# Redesigning a Minibinder for PqqD, One Mutant at a Time

The target is coenzyme PQQ synthesis protein D (PqqD) from Actinomycetes.

Target sequence: MTFALSPDVSITDVGDGMVLLDERGGRYFQLNETGALVLRRVLAGVAVDAVVAELRDRHPDAAGRVADDVSGIIDSLCAAEVVVR

Starting minibinder sequence: MLREKIEKFFKEMGIESEFIEILFNSRLEPEYDSELAYPVVKNPYDNLFEILEEAGFEVKYMERQDVIVIALQKLSEEEILERLEKVKEKLQ

The predicted pose of the binder on its target:
Amino acid sequence: MTFALSPDVSITDVGDGMVLLDERGGRYFQLNETGALVLRRVLAGVAVDAVVAELRDRHPDAAGRVADDVSGIIDSLCAAEVVVR
Amino acid sequence: MLREKIEKFFKEMGIESEFIEILFNSRLEPEYDSELAYPVVKNPYDNLFEILEEAGFEVKYMERQDVIVIALQKLSEEEILERLEKVKEKLQ
């Protein structure tokens, strides 16, 4: 599965996360550190399963939640039209 | 509650503000998962960016939109309110 950033969206790193601007609609969106990591990986072409594995390694105490969190982040990005597949 | 205090502060100082929509609030790091959304402010003063930085906020100026984004991650309510009081002192 390949994801690309929507052409009207720009990314600005702020703090440990990022701010996304949809210039078409004039809306700002925020991602926390985990969300920003997921976005960076999928835009770089990393498979979703590999992103899940990476986050499970980073957060062993939360490993059971990682797959749902990654799915939720990707669903939110698609719903907001930040990314296209 | 804190969001309302921040909105009231900027309104009383004549600064238009809104909060950015959070797309996802990860549960992997509980303190980070509860982080307040960042305010975006219109810049009605020549020196607002500098004053926010001097008060201790991490800020980004978005030139095309002429707005300032204020990062609030990992700051407590007490820290945020204290820094806003410093901003008020410098604007007076």
């Amino acid at each position: 599965m390949t994801f690309a950033l929507s052409p009207d969206v720009s990314i600005t790193d702020v703090g440990d996360g990022m701010v996304l601007l949809d210039e078409r609609g004039g809306r700002y969106f925020q991602l926390n550190e985990t969300g920003a990591l997921v976005l960076r990986r999928v835009l770089a072409g990393v498979a979703v399963d590999a992103v899940v594995a990476e986050l499970r390694d980073r957060h062993p105490d939360a490993a059971g939640r990682v797959a749902d969190d990654v799915s939720g982040i990707i669903d939110s990005l698609c719903a907001a039209e930040v990314v296209v597949r | 509650m804190l969001r309302e205090k921040i909105e009231k502060f900027f309104k009383e100082m004549g600064i238009e503000s809104e909060f950015i929509e959070i797309l996802f609030n990860s549960r992997l790091e509980p303190e980070y998962d509860s982080e307040l959304a960042y305010p975006v402010v219109k810049n009605p003063y020549d020196n607002l960016f500098e004053i926010l930085e001097e008060a201790g906020f991490e800020v980004k100026y978005m030139e095309r939109q002429d707005v300032i984004v204020i990062a609030l991650q990992k700051l407590s309510e007490e820290e945020i309110l204290e820094r806003l009081e410093k901003v008020k002192e410098k604007l007076q």

Nobody has measured binding here: the structures and the effects of every replacement alike are outputs of a structure prediction model.

## p.Phe24Ile/p.Glu29Asn/p.Tyr38Phe

Q: Binder residues 24, 29 and 38 all sit in loops at the interface. What happens if Phe24 becomes a smaller hydrophobic residue, Glu29 loses its charge, and Tyr38 loses its hydroxyl?

A: This mutant is predicted to be neutral, so the starting design remains the running best. Phe24 touches target Asp69, Gly72 and Ile73; Ile24 instead reaches Phe29, Leu31, Ile73, Ser76 and Leu77 as the whole pose shifts. Asn29 leaves behind the repulsion between Glu29 and target Glu33 and hydrogen-bonds to Thr34. Phe38, however, loses Tyr38's contacts with Val14 and Gln30. Gains and losses may offset each other, though the shifted pose makes that uncertain.

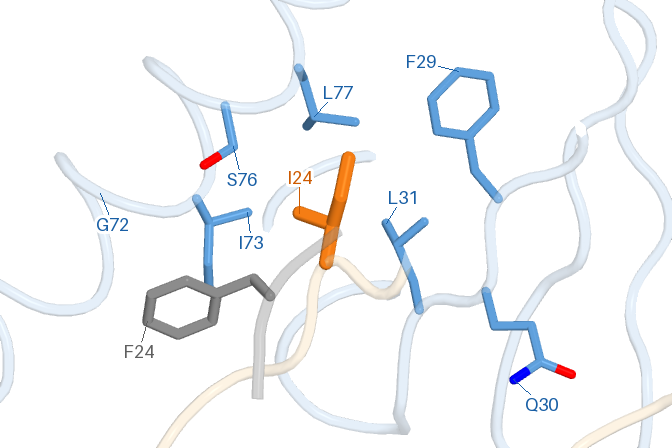
Close-up of p.Phe24Ile, with the old side chain in gray, the new one in orange and target residues in blue, including Phe29, Leu31, Ile73, Ser76 and Leu77. In every panel, a dashed line is a polar contact in that particular model; only those that persist from model to model count as bonds in the text.

## p.Ile20Glu/p.Leu28Gln

Q: Ile20 lies against target Val19, Tyr28, Phe29 and Gln30, while Leu28 touches His59 and Val66. Can these two loop positions become polar?

A: Predicted binding is weaker, and the replacements are dropped. Glu20 keeps only marginal contact with Gly26 and Tyr28, and Gln28 only grazes Ser76. The pose shifts, and binder Glu21 loses its salt bridge with target Arg27. A plausible reason is that polar side chains poorly replace hydrophobic ones on these largely nonpolar patches; the mutant cannot say which position matters more.

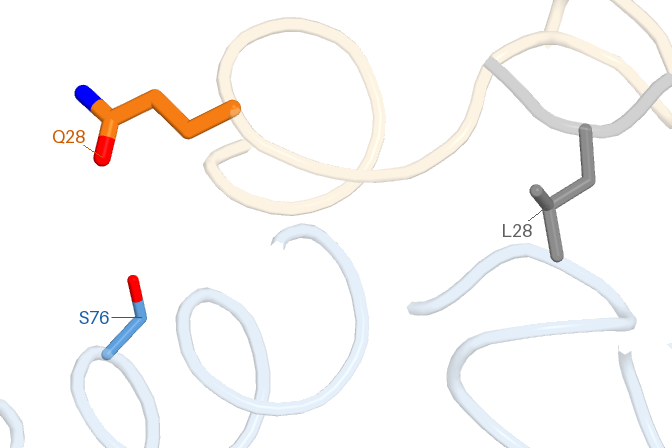
Close-up of p.Leu28Gln, with the old binder laid onto the new pose and target Ser76 drawn.

## p.Glu21Phe/p.Arg27Glu/p.Tyr32Phe

Q: Binder Glu21 pairs with target Arg27, binder Arg27 pairs with target Asp69, and Tyr32 hydrogen-bonds to the backbone of Glu33. What if both charged loop residues are changed and Tyr32 loses its hydroxyl?

A: The complex is predicted to be strongly destabilized, and the starting design stays in place. The model no longer settles on a trustworthy arrangement, so no new contacts can be read. Losing one charge pair and placing a negative charge near Asp69 could both contribute, but the replacements were made together and their shares are unknown.

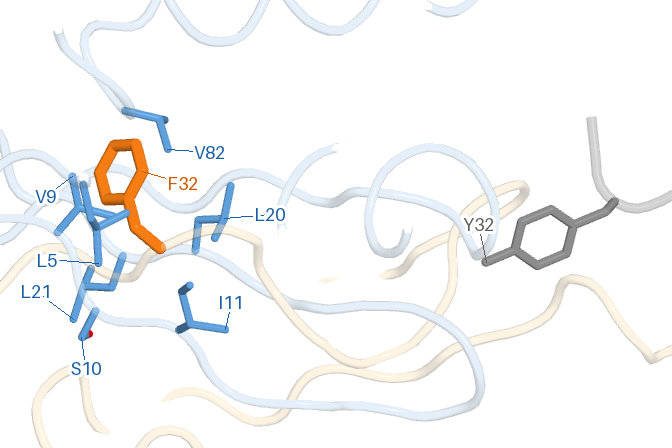
Close-up of p.Tyr32Phe, with the mutant laid onto the earlier design's pose near target residues including Leu20, Leu21 and Val82.

## p.Glu21Lys/p.Glu29Asp/p.Tyr38Met

Q: Here Glu21 reverses its charge, Glu29 becomes the shorter Asp, and Tyr38 becomes the flexible, hydrophobic Met. Does the loop surface tolerate all this?

A: It scores level with the running best, which therefore does not change. Lys21 gives up the salt bridge with target Arg27 but keeps the paired backbone hydrogen bond with Gln30. Asp29 now hydrogen-bonds to Thr34, though it remains close to the like-charged Glu33. Met38 still covers Val14 and Gln30 and adds Met18. The new contacts may compensate for the lost charge pair.

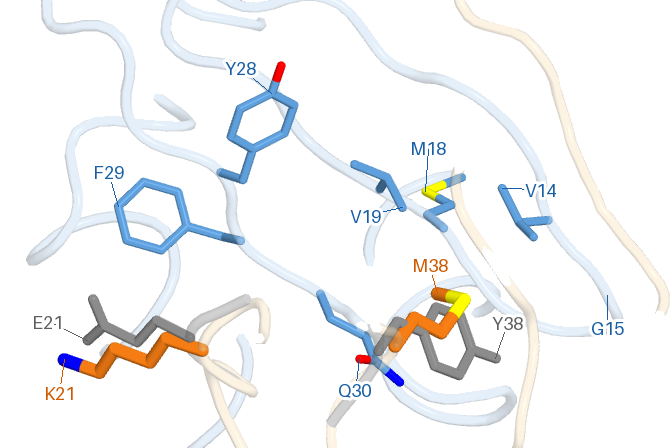
Close-up of p.Tyr38Met and p.Glu21Lys, with target residues including Val14, Met18, Phe29 and Gln30.

## p.Ile22Glu/p.Glu29Asp

Q: In the starting design, loop residue Ile22 touches only target Gln30. What if it becomes acidic while Glu29 is shortened to Asp?

A: The pair is predicted to be strongly beneficial, and both replacements are carried forward in a new running best. Glu22 takes over the role Glu21 had: a salt bridge with target Arg27, contact with Phe29, and paired backbone hydrogen bonding with Gln30. Asp29 exchanges Glu29's contact with His59 for hydrogen bonds to Thr34 and to the backbone of Glu33 and Thr34. An acid opposite Arg27 is sensible charge matching, but the gain belongs to the pair as tested.

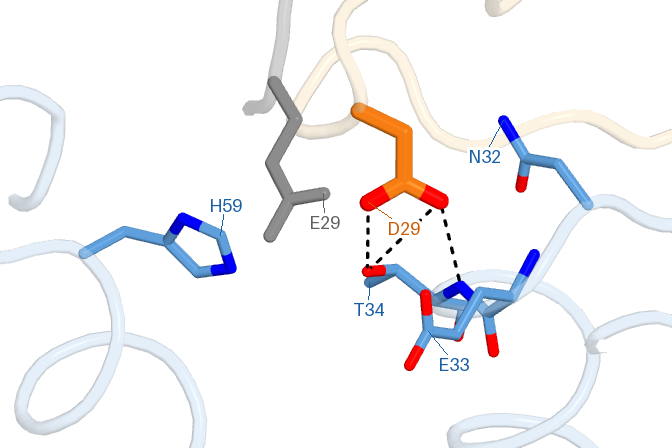
Close-up of p.Glu29Asp, with target Asn32, Glu33, Thr34 and His59.

## p.Arg27Pro/p.Leu36Thr

Q: Binder Arg27 now makes a backbone hydrogen bond to target Asp69, whereas Leu36 has no steady target contact. Can the first become Pro and the second Thr?

A: This mutant is a poorer predicted binder, so neither replacement is kept. Pro27 still touches Asp69 but loses the backbone hydrogen bond, and Thr36 remains without steady contact. The likelier problem is at position 27, where a positive charge beside an acidic residue has gone, although the joint test does not prove it.

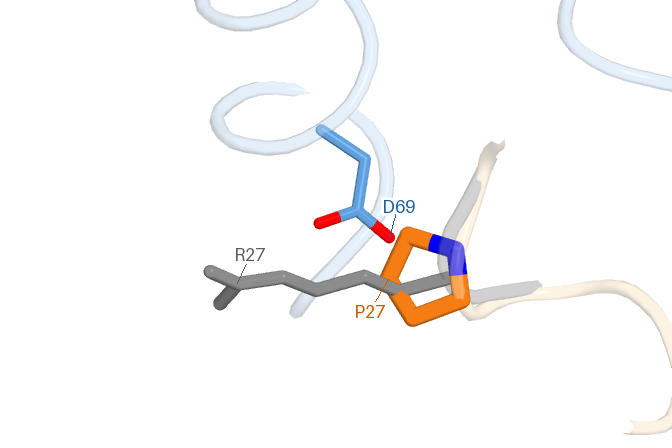
Close-up of p.Arg27Pro beside target Asp69.

## p.Val40Asp/p.Lys60Ile

Q: Two strand residues change: Val40, which lies against target Tyr28, becomes acidic, and Lys60, which touches Thr12 and Val14, becomes hydrophobic. How does the strand face respond?

A: Predicted binding is much weaker, and the running best stands. Asp40 has no steady target contact, while Ile60 keeps Lys60's contacts with Thr12 and Val14. Nearby, Tyr38 also loses its hold on Val14 and Gln30. Putting a charge where Val40 met an aromatic ring is a reasonable suspect, but a part played by Ile60 cannot be excluded.

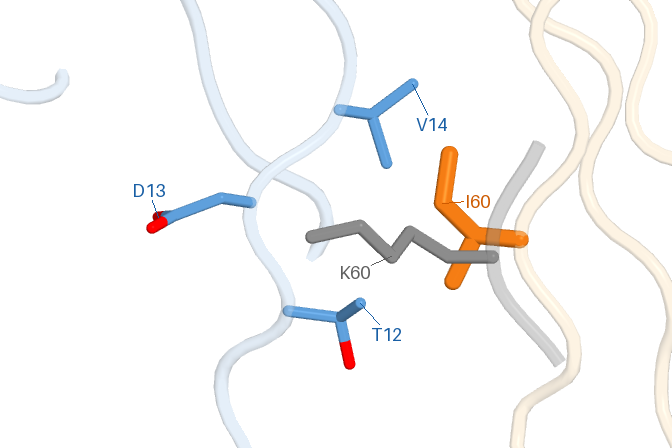
Close-up of p.Lys60Ile, with target Thr12, Asp13 and Val14.

## p.Tyr38Ala/p.Arg64Glu

Q: Tyr38 fills a loop position against target Val14, Val19 and Gln30, and Arg64 forms a salt bridge with Glu23. What if the first is cut back to Ala and the second reverses its charge?

A: The complex is predicted to be destabilized, and both replacements are discarded. Ala38 retains only a backbone hydrogen bond to Gln30, losing the broad side-chain contact. Glu64 now sits near the like-charged Glu23. Lost bulk and charge repulsion are both credible causes, and they are not separated here.

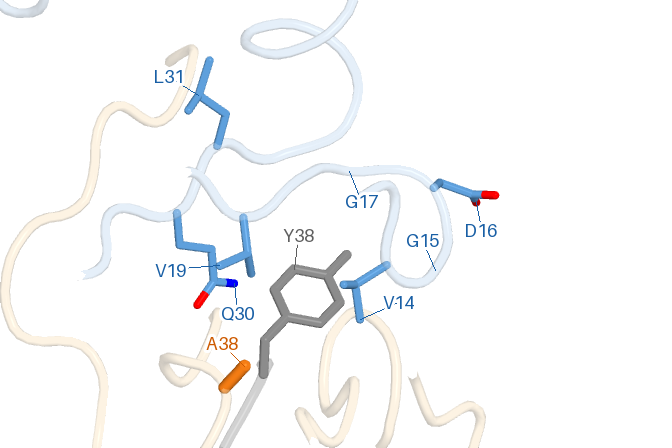
Close-up of p.Tyr38Ala, with target residues including Val14, Gly17, Val19 and Gln30.

## p.Leu23Ala/p.Asp33Asn/p.Gln73Asn

Q: Loop residue Leu23 touches target Gln30, while Asp33 and Gln73 have no steady target contact. What does trimming Leu23 and changing the other two to Asn do?

A: This combination scores above the running best and replaces it, with all of its changes retained. Ala23 still touches Gln30, so the smaller side chain costs no listed contact there. Asn73 gains a hydrogen bond to Asp16; Asn33 remains without steady contact. The new polar contact may help, but the improvement cannot be assigned to any single replacement.

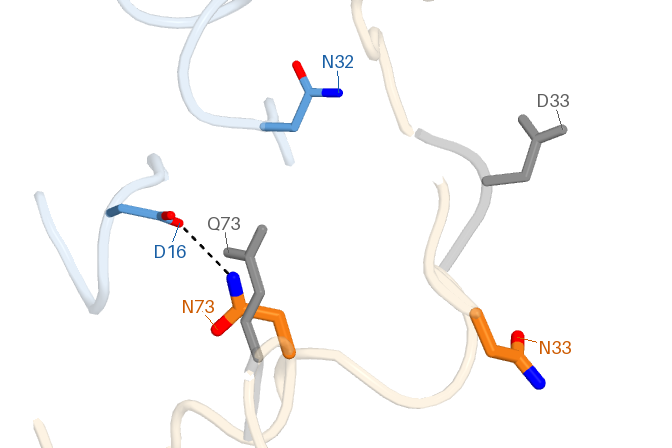
Close-up of p.Gln73Asn and p.Asp33Asn, with target Asp16 and Asn32.

## p.Ala23Ser/p.Phe24Gln

Q: In the current pose, Phe24 reaches target Phe29, Leu31, Ser76, Leu77 and Ala80, beside Ala23. Would polar side chains at both positions serve as well?

A: The mutant is a poorer predicted binder, so Ala23 and Phe24 stay. Ser23 gains a hydrogen bond to Gln30, and Gln24 keeps its paired backbone hydrogen bond with Gln30. Yet Gln24's side chain holds on only to Ser76 and Leu77. The likely cost is lost hydrophobic contact in this pocket.

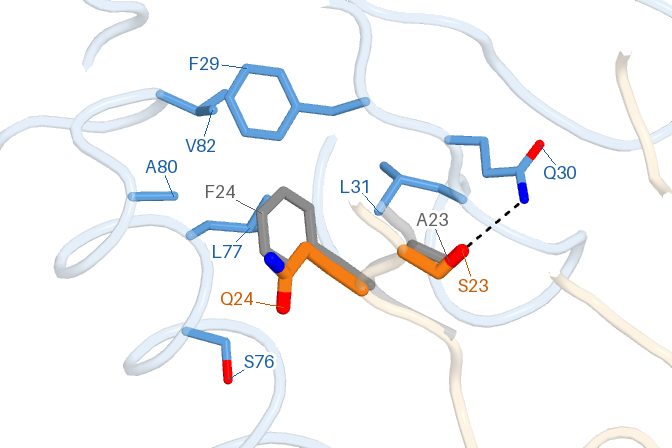
Close-up of p.Phe24Gln and p.Ala23Ser, with target residues including Phe29, Gln30, Leu31, Leu77 and Ala80.

## p.Phe24Gly/p.Asp29Ile

Q: What if Phe24 loses its side chain entirely and the hydrogen-bonding Asp29 becomes hydrophobic?

A: These replacements are predicted to be deleterious, and the running best holds. Gly24 keeps none of Phe24's side-chain contacts, making just a backbone hydrogen bond to Ser76. Ile29 touches His59 but loses the hydrogen bonds around Glu33 and Thr34. The salt bridge with target Arg27 also moves from Glu22 back to Glu21. Loss of aromatic bulk and loss of polar contacts could each weaken the modelled complex.

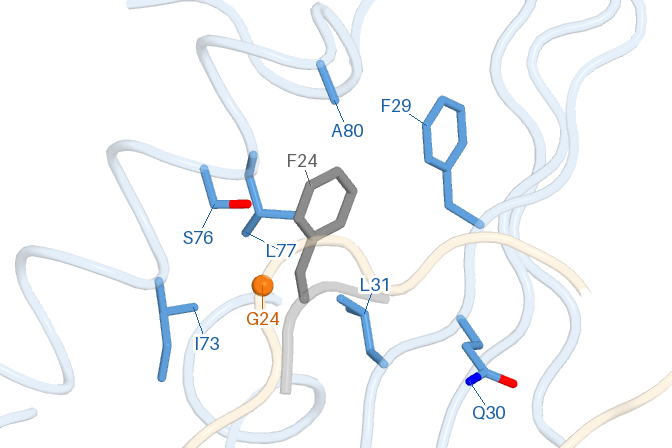
Close-up of p.Phe24Gly, with target residues including Phe29, Leu31, Ile73, Leu77 and Ala80.

## p.Leu36Thr/p.Tyr38Phe

Q: Leu36 still has no steady target contact, and Tyr38 hydrogen-bonds to the backbone of target Val14 while lying against Val14, Val19 and Gln30. Can Leu36 become Thr and Tyr38 lose its hydroxyl?

A: Yes: the complex is predicted to be stabilized, and both replacements join the running best. Phe38 loses the hydrogen bond but keeps contact with Val14, Val19 and Gln30. This suggests that the ring's nonpolar surface matters more than the hydroxyl here. Thr36 makes no steady contact, so any contribution from it is not explained by the interface.

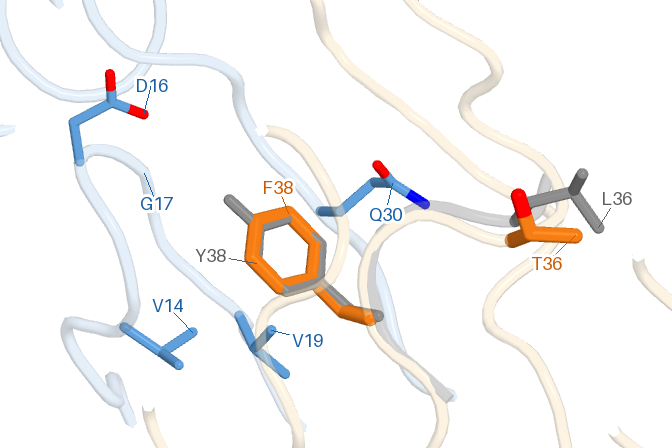
Close-up of p.Tyr38Phe and p.Leu36Thr, with target residues including Val14, Val19 and Gln30.

## p.Phe19Pro/p.Met62Gln

Q: Phe19 has no steady target contact, but strand residue Met62 lies against target Leu21 and Tyr28. What if they become Pro and Gln?

A: Predicted binding is weaker, and neither change is kept. Gln62 exchanges the Leu21 and Tyr28 contacts for a hydrogen bond to Ser10, and Pro19 only brushes Tyr28. Nearby, Ile20 loses Val19 and its backbone hydrogen bond to Gln30, and Glu22 loses its salt bridge with target Arg27. Replacing hydrophobic Met62 with a polar residue probably suits this patch less well, though Pro19 may have disturbed the loop.

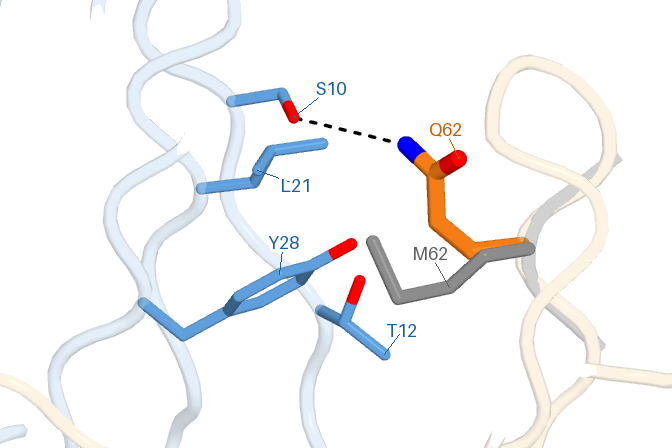
Close-up of p.Met62Gln, with target Ser10, Thr12, Leu21 and Tyr28.

## p.Arg27Pro/p.Arg64Lys

Q: Pro returns at position 27, where binder Arg27 now has both a salt bridge and a backbone hydrogen bond to target Asp69. Alongside it, Arg64 becomes another positively charged residue. Does this pairing fare differently?

A: It scores below the running best, which is left as it was. Lys64 preserves the salt bridge with Glu23, whereas Pro27 merely touches Asp69. Leu28 also loses contact with Leu55. Losing the charge pair at Asp69 is the simplest explanation, since the charge at position 64 is conserved.

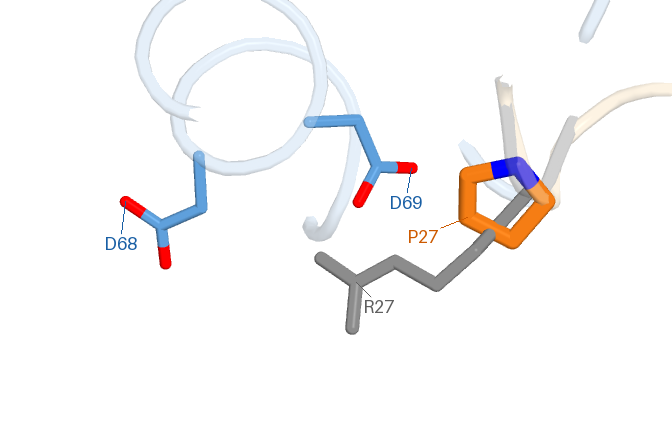
Close-up of p.Arg27Pro, with target Asp68 and Asp69.

## p.Ser26Thr/p.Ser34Thr

Q: Loop residue Ser26 hydrogen-bonds to target Asp69 and touches Thr34, and Ser34 makes a backbone hydrogen bond to Gln30. Can each gain a methyl group?

A: The mutant is predicted to be deleterious, so both serines remain. Thr26 loses the hydrogen bond to Asp69 but gains one to Thr34 and contact with Ile73. Thr34 on the binder keeps its backbone hydrogen bond. Leu28 loses Asp69, and Val69 loses Val14. The extra bulk may fit less well, but the mixed contacts do not settle the matter.

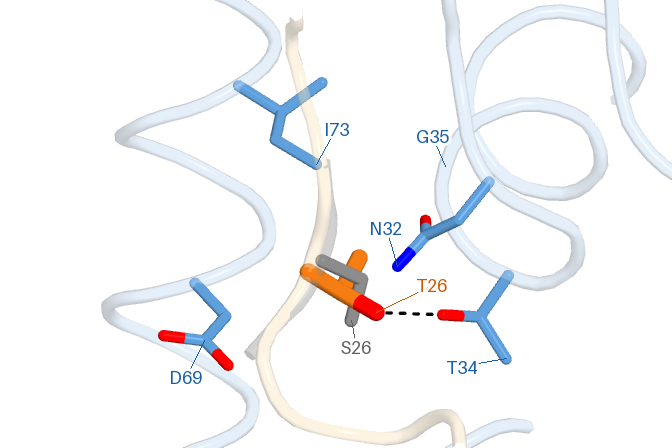
Close-up of p.Ser26Thr, with target Asn32, Thr34, Gly35, Asp69 and Ile73.

## p.Ala23Ser/p.Arg27Pro/p.Met62Gln

Q: What happens when a small polar residue at 23, Pro at 27 and Gln at 62 are combined?

A: Together they are predicted to be strongly deleterious, and none is carried forward. Ser23 still touches Gln30. Pro27 loses the salt bridge and backbone hydrogen bond to Asp69, and Gln62 again trades Leu21 and Tyr28 for Ser10. Losing a charge pair and a hydrophobic contact at once may explain the size of the drop.

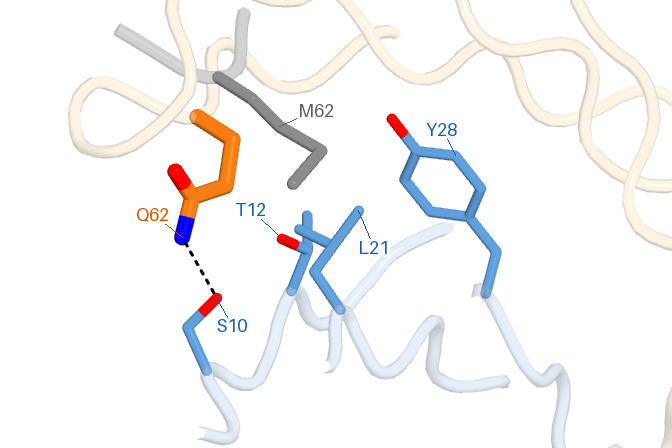
Close-up of p.Met62Gln in this combination, with target Ser10, Thr12, Leu21 and Tyr28.

## p.Gln65Asn/p.Ala71Asn

Q: Gln65 rests against target Leu21, and Ala71 only skims Val14 and Gly15. Could Asn at both loop positions add useful polar contact?

A: Predicted binding is weaker, and the running best is unchanged. Asn65 keeps Leu21 and gains a hydrogen bond to Tyr28, while Asn71 touches Val14. Met62, however, shifts away from Leu21 toward Thr12. The listed contacts do not clearly explain the decline.

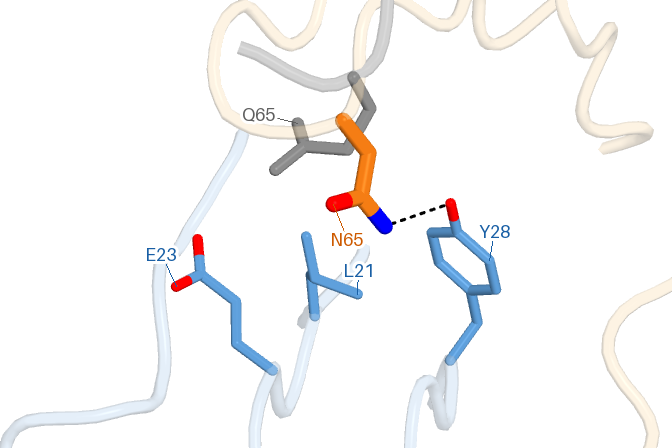
Close-up of p.Gln65Asn, with target Leu21, Glu23 and Tyr28.

## p.Asp29Trp/p.Val67Asp

Q: Asp29 hydrogen-bonds around target Glu33 and Thr34, and strand residue Val67 barely meets Tyr28. What if the first becomes a large aromatic and the second an acid?

A: The complex is predicted to be strongly destabilized, and both original residues stay. Trp29 touches Thr34, His59 and Ala62 but makes none of Asp29's hydrogen bonds. Leu28 loses Thr34 and Leu55, even though Asp67 gains a hydrogen bond to Tyr28. A bulky ring probably cannot replace the small, polar Asp29, but Asp67 may share the blame.

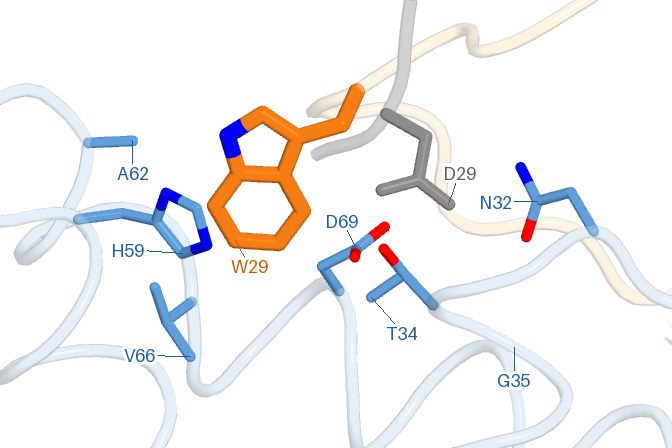
Close-up of p.Asp29Trp, with target residues including Asn32, Thr34, His59 and Ala62.

## p.Ile20Leu/p.Asn25Ala

Q: Ile20 touches target Val19, Tyr28, Phe29 and Gln30, and Asn25 hydrogen-bonds to the backbone of Asn32. Will a close hydrophobic relative at 20 and a small residue at 25 do?

A: This is a much poorer predicted binder, and the running best survives intact. Leu20 keeps Val19 and Tyr28 but loses Phe29, Gln30 and its backbone hydrogen bond. Ala25 still touches Asn32 without the hydrogen bond. Side-chain shape at 20 and polarity at 25 may both matter; the test does not divide the effect.

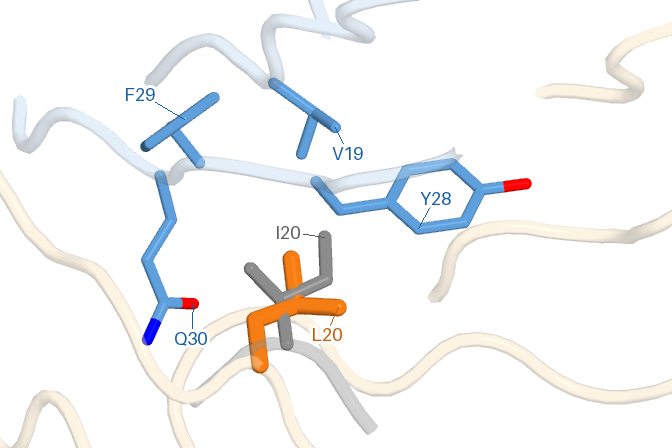
Close-up of p.Ile20Leu, with target Val19, Tyr28, Phe29 and Gln30.

## The overall best design

The overall best is the design carrying p.Ile22Glu/p.Leu23Ala/p.Glu29Asp/p.Asp33Asn/p.Leu36Thr/p.Tyr38Phe/p.Gln73Asn. It is predicted to bind far better than the starting design.

Final minibinder sequence: MLREKIEKFFKEMGIESEFIEEAFNSRLDPEYNSETAFPVVKNPYDNLFEILEEAGFEVKYMERQDVIVIALNKLSEEEILERLEKVKEKLQ

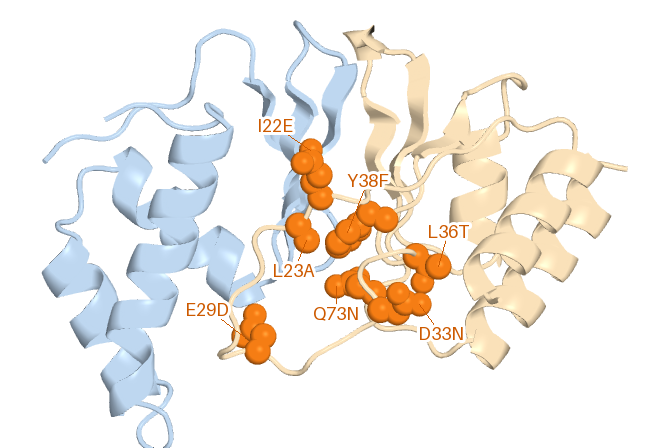
The whole final complex, with the target in pale blue, the binder in pale orange, and side chains that differ from the start shown as orange spheres.

## What PqqD wants from a binder

The predictions favor a binder loop, residues 20 to 29, that combines hydrophobic contact with well-placed charge. Ile20 suits the surface formed by target Val19, Tyr28 and Phe29; mutants with Glu or Leu there fare worse. At 24, Phe fills the region around Leu31, Leu77 and Ala80, and mutants with Gln or Gly lose ground. Ile24 appeared only in a neutral combination with a shifted pose, so it remains an open option.

Charge should match. An acid at 22 faces target Arg27, a positive residue at 27 faces Asp69, and one at 64 faces Glu23. Every mutant that removes Arg27 is predicted to be worse, always with other changes present. Position 29 favors a short polar side chain that can hydrogen-bond near Thr34: Asp is in the best design and Asn was tolerated, while mutants with Ile or Trp do poorly.

On the other side of the interface, position 38 wants nonpolar bulk against Val14 and Val19. Phe works without tyrosine's hydroxyl, Met was tolerated in a neutral mutant, and Ala accompanies a loss. Met62 is best left hydrophobic beside Leu21 and Tyr28, and Val40 probably is too, though its only test was shared with Lys60.

What to avoid, then, is polarity on the hydrophobic patches, like charges facing each other, and the assumption that an added hydrogen bond must help. Since most replacements were tested together, these are leanings of the model, best checked one position at a time.